Researcher: This site on ribosomal silencing factor RsfS, from Saccharospirillaceae, mixes leucines and aromatic rings with charged side chains. How does a minibinder cover the greasy parts while satisfying the polar groups?

The target is: MSDKAQIKNAHNEALISNLIEALENIKATDIQVIDVRDKTTLMDTLVIASGTSTRHIAAVVNSVAEEMKEKGYVADHQEGQTGSDWVLLDFVDLVLHVMLPEARALYDLESLWSGMTPPSE

The starting binder is: DEEAQEAEDTADEGEKSPEARRVRQHFRLYYREARANPGKNSQIRTLIRQARAYLRFLKAEAQ

Modeller: We can compare each variant with the baseline, the best design so far. All structures and binding effects here are computed estimates, untested by experiment.

Researcher: The first trial is p.Gln50His, in binder helix 3. Is it a predicted upgrade or downgrade for binding?

Modeller: The starting design has no reliable pose, so Gln50's contacts are unknown. The change is a predicted upgrade and enters the baseline. His50 rests against target Met43 and Trp113, and its flat ring probably suits these nonpolar neighbours better than a flexible amide.

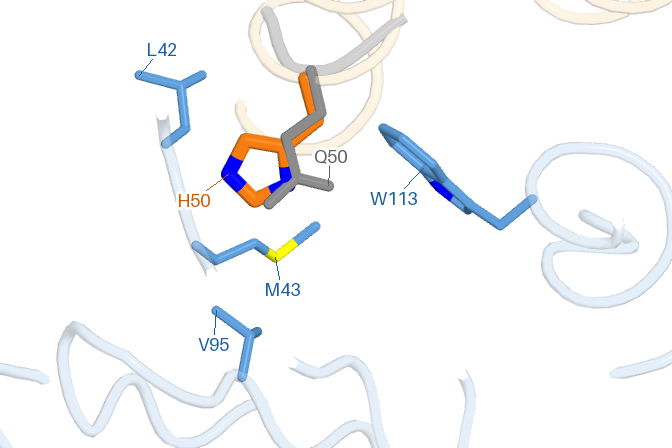
The p.Gln50His change, with the old side chain gray, the new one orange, and target Leu42, Met43, Val95 and Trp113 blue. Dashes in these pictures mark polar contacts in a single prediction; the text counts only contacts that most of the models share.

Researcher: Binder Tyr54, in helix 3, lies against target Lys39, Leu112 and Trp113. Before I order p.Tyr54Trp, does it hurt binding?

Modeller: Yes, predicted binding suffers, and the binder has no dependable placement. The larger indole may not fit between those neighbours. Tyr54 stays.

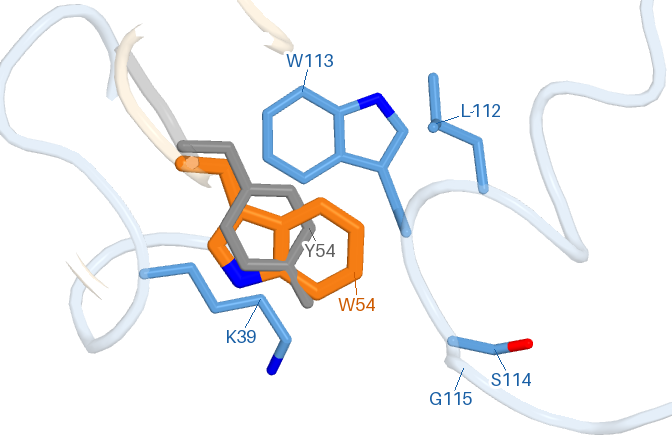
The p.Tyr54Trp change beside target Lys39, Leu112 and Trp113.

Researcher: Does p.Tyr54Gln, replacing that same tyrosine, represent an improvement?

Modeller: No, a predicted regression, again without a reliable pose. Glutamine gives up the ring and tryptophan enlarges it, so the position seems to need an aromatic group of about tyrosine's size.

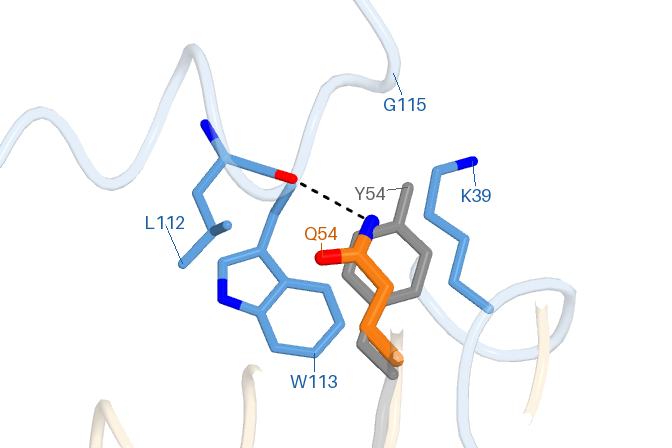
The p.Tyr54Gln change beside target Lys39, Leu112 and Trp113.

Researcher: In binder helix 2, Arg22 hydrogen-bonds to the target's Ser111 backbone and touches its Leu112. In helix 3, Asn41 has no steady contact, while Phe57 meets target Asp38 and Lys39. Is binding better with p.Arg22Met, p.Asn41Arg and p.Phe57Gln together?

Modeller: Yes, it is predicted to be better, and all three carry forward. Met22 lies along target Ser111, Leu112 and Gly115, and Arg41 has no steady partner. Gln57 hydrogen-bonds to the target's Asp38 backbone and touches its Lys39. Binder Gln43 and His50 gain contacts with target Leu88 and Leu42, respectively, while binder His26 and Tyr30 lose theirs with target Ser111 and Leu112. The methionine packing or the new hydrogen bond may help, but no change is isolated.

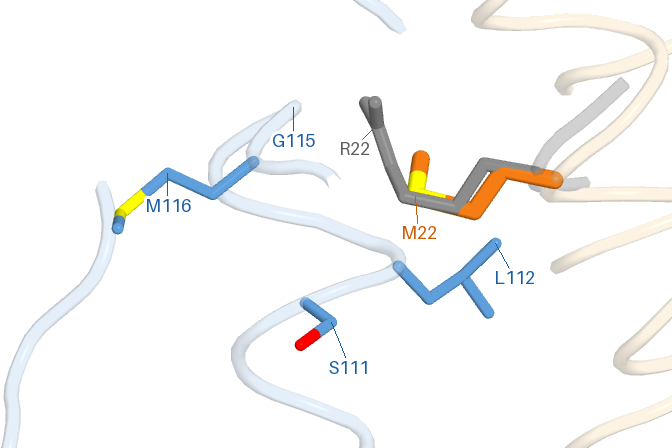
The p.Arg22Met change beside target Ser111, Leu112, Gly115 and Met116.

Researcher: Binder Leu29, in helix 2, touches target Leu106, and Lys40, in a binder loop, forms a salt bridge with target Asp85. Leu47, in helix 3, nestles against target Trp86, Tyr107 and Leu109. Is combining p.Leu29Trp, p.Lys40Ala and p.Leu47Tyr an upgrade or a downgrade?

Modeller: A large predicted downgrade, with no trustworthy pose, so the baseline stands. Alanine cannot form the salt bridge, and the bulky rings may crowd the interface. Any of the three could be responsible.

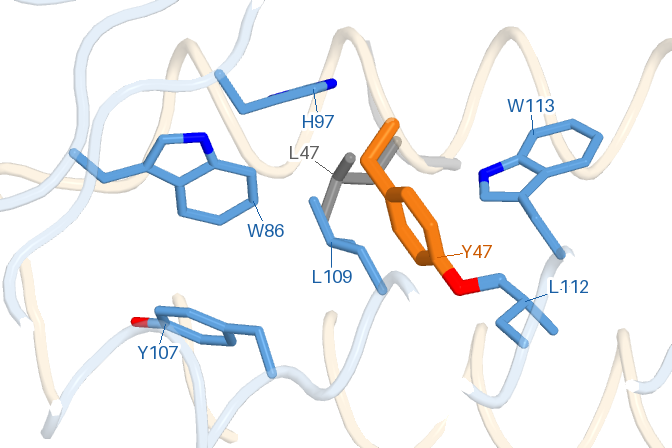
The p.Leu47Tyr change beside target Trp86, His97, Tyr107 and Leu109.

Researcher: Binder His26, in helix 2, touches target Asp108 and Leu112 and hydrogen-bonds to that aspartate's backbone. Thr46, in helix 3, meets target Leu88, and binder Gln57 contacts target Asp38 and Lys39. Before I order p.His26Asp, p.Thr46His and p.Gln57Tyr together, do they hurt binding?

Modeller: Yes, predicted binding suffers badly, and none is kept. The binder's placement becomes uncertain. An aspartate near target Asp108 could be repelled, though the two larger side chains may also contribute.

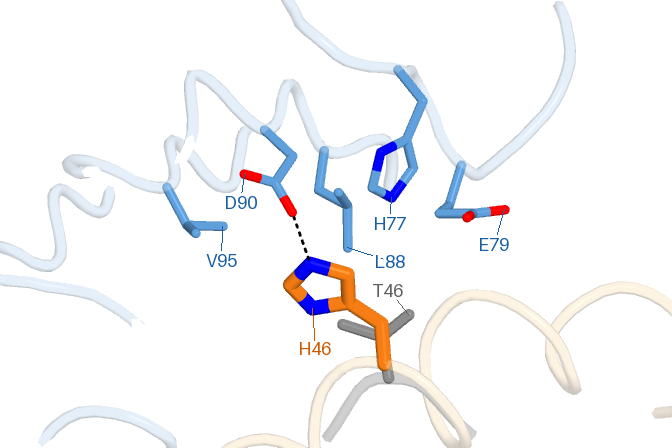
The p.Thr46His change beside target His77, Glu79 and Leu88.

Researcher: Asp1, at the binder's amino terminus, has no steady target contact. Does the binder bind better with p.Asp1Ser?

Modeller: Yes, far better in the prediction, and Ser1 joins the baseline. It has no steady contact either, and binder His50 loses touch with target Leu42. Removing a negative charge might matter near an acidic site, but the contacts don't explain this gain.

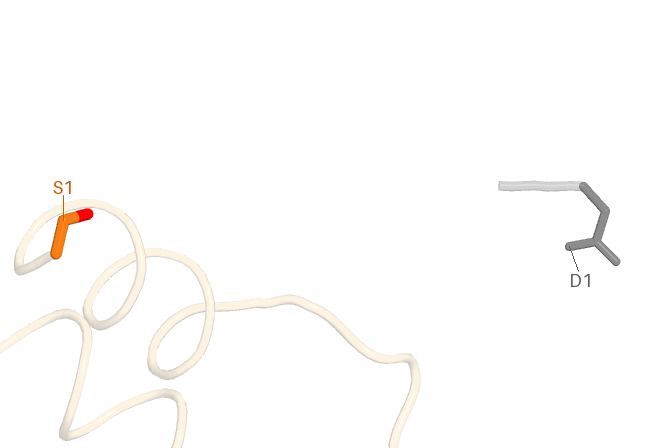
The p.Asp1Ser change, with the old binder laid onto the new pose and no target residue near enough to draw.

Researcher: Binder Glu61, late in helix 3, only grazes target Asp38. Is p.Glu61Val an upgrade or a downgrade?

Modeller: Neither; it is a predicted sideways move, and Glu61 stays. Valine makes no lasting contact, which suggests this peripheral position contributes little.

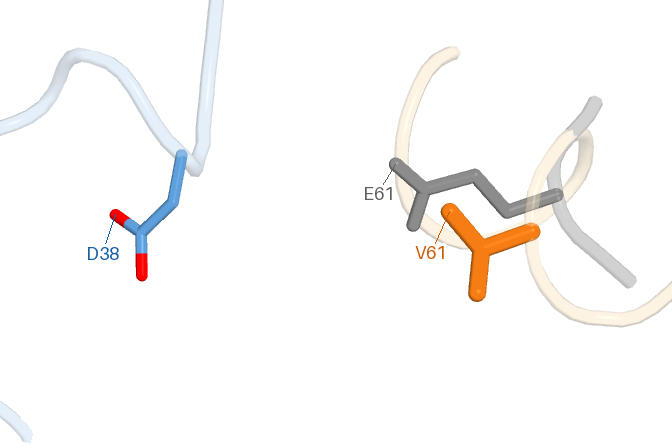
The p.Glu61Val change beside target Asp38.

Researcher: Binder Tyr30, in helix 2, leans on target Tyr107 and hydrogen-bonds to its backbone. Is p.Tyr30Ile an improvement?

Modeller: No, a large predicted regression, leaving no reliable pose. Isoleucine has neither the ring nor the hydroxyl, so it probably sacrifices both the packing and the hydrogen bond.

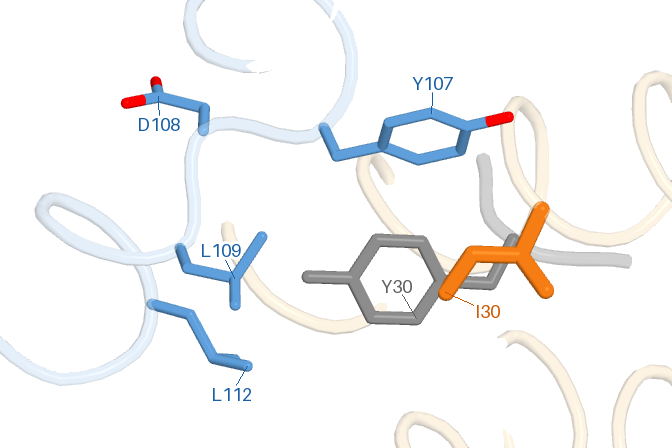
The p.Tyr30Ile change beside target Tyr107, Asp108, Leu109 and Leu112.

Researcher: Binder Ala53, in helix 3, sits against target Leu42. Before p.Ala53Glu goes on the order sheet, does it hurt binding?

Modeller: Yes, modelled binding suffers greatly, and the binder cannot be placed with confidence. A larger, charged side chain would probably have to shed water against a leucine that offers no polar partner.

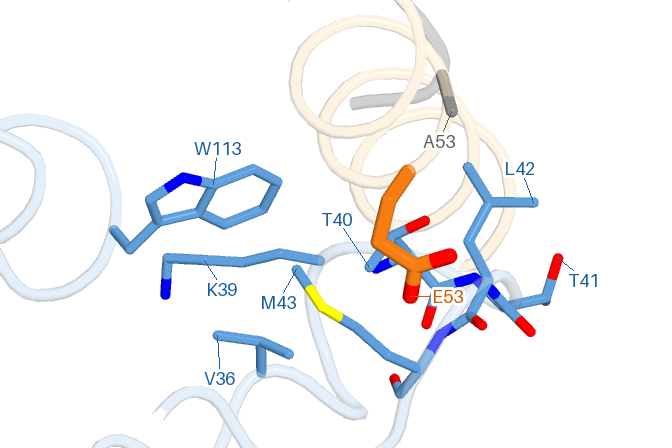
The p.Ala53Glu variant laid onto the earlier design's pose, beside target Thr40, Leu42 and Met43.

Researcher: Back to binder Leu47, against target Trp86, Tyr107 and Leu109. Is binding better with p.Leu47Met?

Modeller: No, it is predicted to be worse. Met47 keeps target Trp86 and Leu109 but trades Tyr107 for His97. Binder Lys40 gains packing with target Trp86 and Tyr107, plus a hydrogen bond to the latter, while binder Glu33 loses target Leu106. Leucine's compact, branched shape may simply fit this patch better.

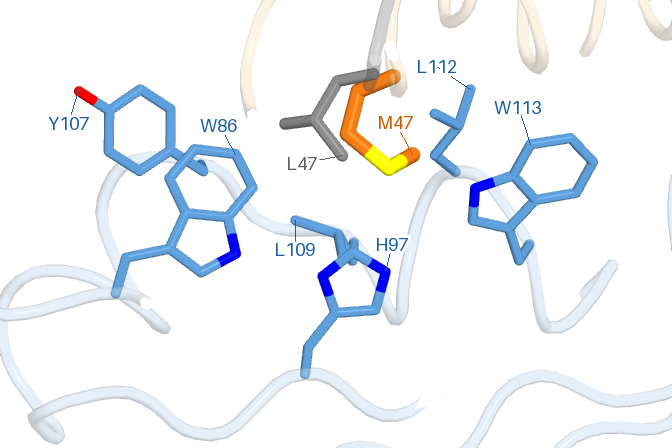
The p.Leu47Met change beside target Trp86, His97, Tyr107 and Leu109.

Researcher: In this baseline, binder Leu29 touches target Leu106, Lys40 pairs with target Asp85, and Gln57 rests only on target Lys39. Are p.Leu29Lys, p.Lys40Arg and p.Gln57Phe together an upgrade or a downgrade?

Modeller: A steep predicted downgrade, with no dependable pose. Putting a charge against target Leu106 is a plausible cause, but its effect cannot be separated from the other two changes.

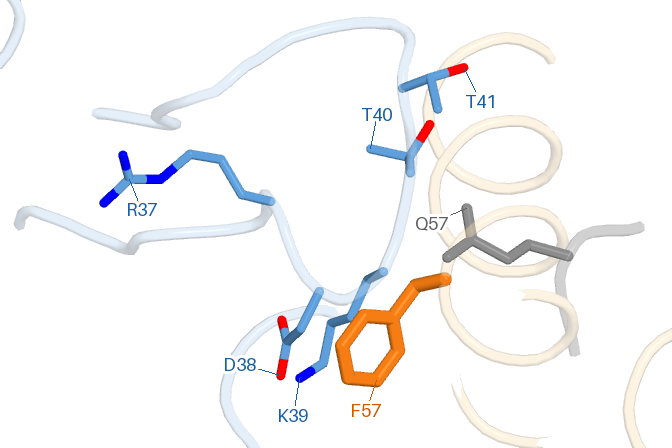
The p.Gln57Phe change, with the variant laid onto the earlier design's pose, beside target Asp38, Lys39 and Thr40.

Researcher: Binder Val23, in helix 2, touches target Leu112, and binder Lys40 and Gln57 have the partners just described. If I order p.Val23Ile, p.Lys40Arg and p.Gln57Met together, does binding suffer?

Modeller: Yes, predicted binding suffers severely. Yet Ile23 still touches target Leu112. Arg40 keeps the salt bridge, lies against target Trp86 and Tyr107, and hydrogen-bonds to that tyrosine. Met57 meets target Asp38 and Lys39, and binder His50 regains target Leu42. These contacts don't account for the loss, and the baseline is unchanged.

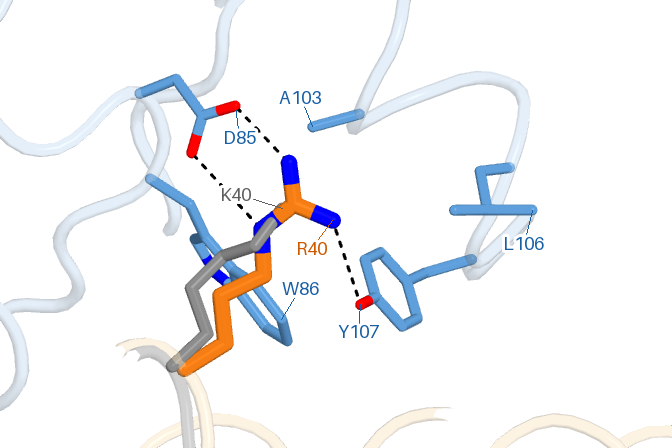
The p.Lys40Arg change beside target Asp85, Trp86 and Tyr107.

Researcher: Binder Gln43, in helix 3, contacts target Glu79, Gly80 and Trp86, and hydrogen-bonds to that tryptophan's backbone. Does p.Gln43Gly improve binding?

Modeller: No, it is a major predicted regression. Gly43 has no steady contact, the pose shifts, and binder Glu33 loses its hydrogen bond to target Tyr107. Glutamine probably anchors the helix to the target's strands, and glycine may also loosen the helix itself.

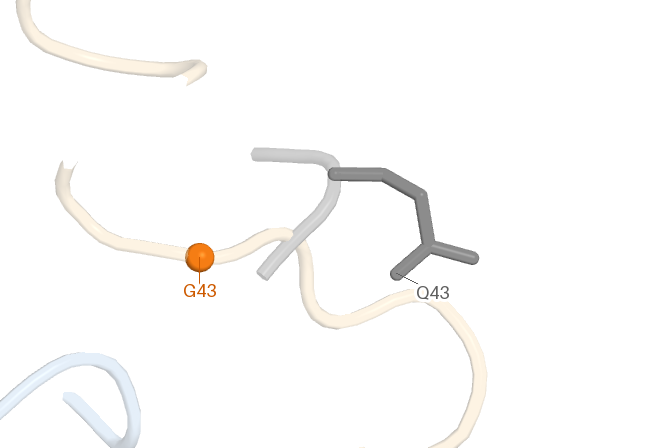
The p.Gln43Gly change, with the old binder laid onto the new pose and no target residue near enough to draw.

Researcher: Binder His26 and Tyr30 hydrogen-bond to the target backbone at Asp108 and Tyr107, and touch its Leu112 and Tyr107, respectively. Asn37, in a binder loop, just brushes target Tyr107. Is binding better with p.His26Ile, p.Tyr30Val and p.Asn37Tyr?

Modeller: No, far worse by prediction, with no credible pose. Neither isoleucine nor valine can make those side-chain hydrogen bonds. Losing Tyr30 may be enough, given p.Tyr30Ile, but this trial cannot apportion the effect.

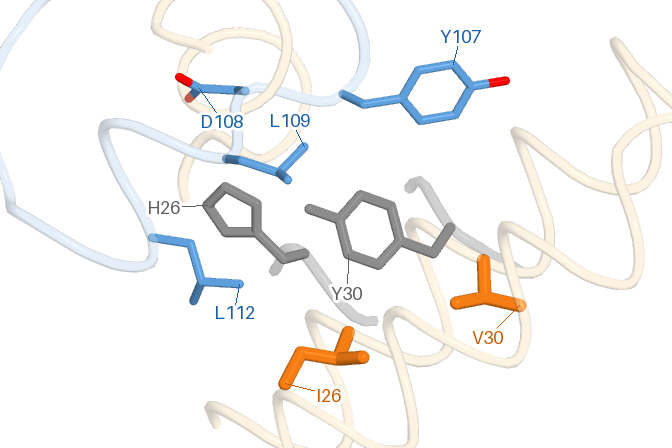
The p.Tyr30Val and p.His26Ile changes, with the variant laid onto the earlier design's pose, beside target Tyr107, Asp108 and Leu112.

Researcher: Consider binder Ala53 again, against target Leu42. Is p.Ala53Ile an upgrade or a downgrade?

Modeller: A predicted downgrade. Ile53 touches target Thr40 and Leu42. Binder Tyr30 and His50 regain target Leu112 and Leu42, respectively, and Lys40 hydrogen-bonds to target Tyr107, but binder Glu33 and Gln57 lose target Leu106 and Lys39. Extra bulk seems to disturb the fit, and glutamate's charge may explain why it fares worse still.

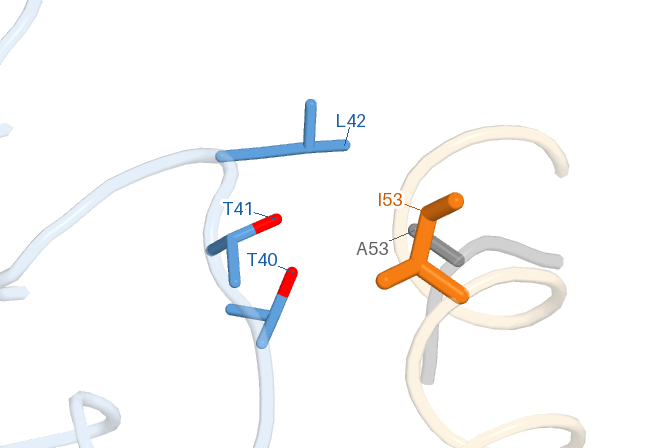
The p.Ala53Ile change beside target Thr40, Thr41 and Leu42.

Researcher: Which design ranks best overall?

Modeller: The one carrying p.Asp1Ser, p.Arg22Met, p.Asn41Arg, p.Gln50His and p.Phe57Gln. It has a confidently modelled interface and is predicted to bind far better than the start.

Its sequence is: SEEAQEAEDTADEGEKSPEARMVRQHFRLYYREARANPGKRSQIRTLIRHARAYLRQLKAEAQ

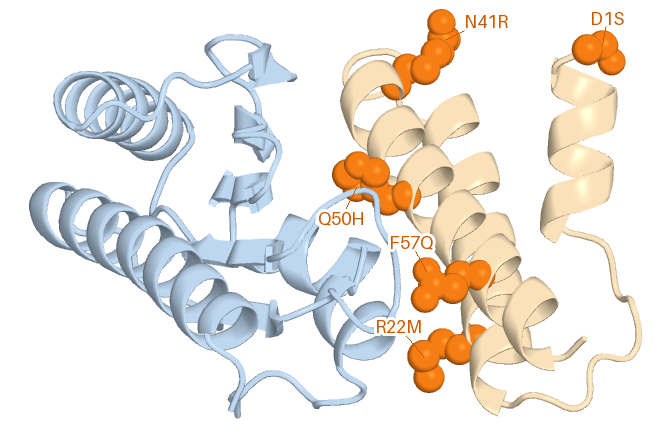
The whole final complex, with the target pale blue, the binder pale orange, and side chains that differ from the start as orange spheres.

Researcher: So what does this target want from a binder?

Modeller: The predictions favor two helices with closely fitted side chains. On binder helix 3, that means leucine at 47 against target Trp86, Tyr107 and Leu109, histidine at 50 and tyrosine at 54 around target Trp113, and a small alanine at 53 against target Leu42. On helix 2, Met22, Val23 and Leu29 cover target Leu112 and Leu106, though their individual contributions are unresolved.

They also favor polar anchors: binder Tyr30 and Gln43 bonding to the target backbone and, on evidence from combined changes only, His26 doing likewise and Lys40 pairing with target Asp85. They argue against removing those anchors, adding bulk or charge at binder position 53, or reshaping the side chains at 47 and 54, even when a replacement brings extra contacts.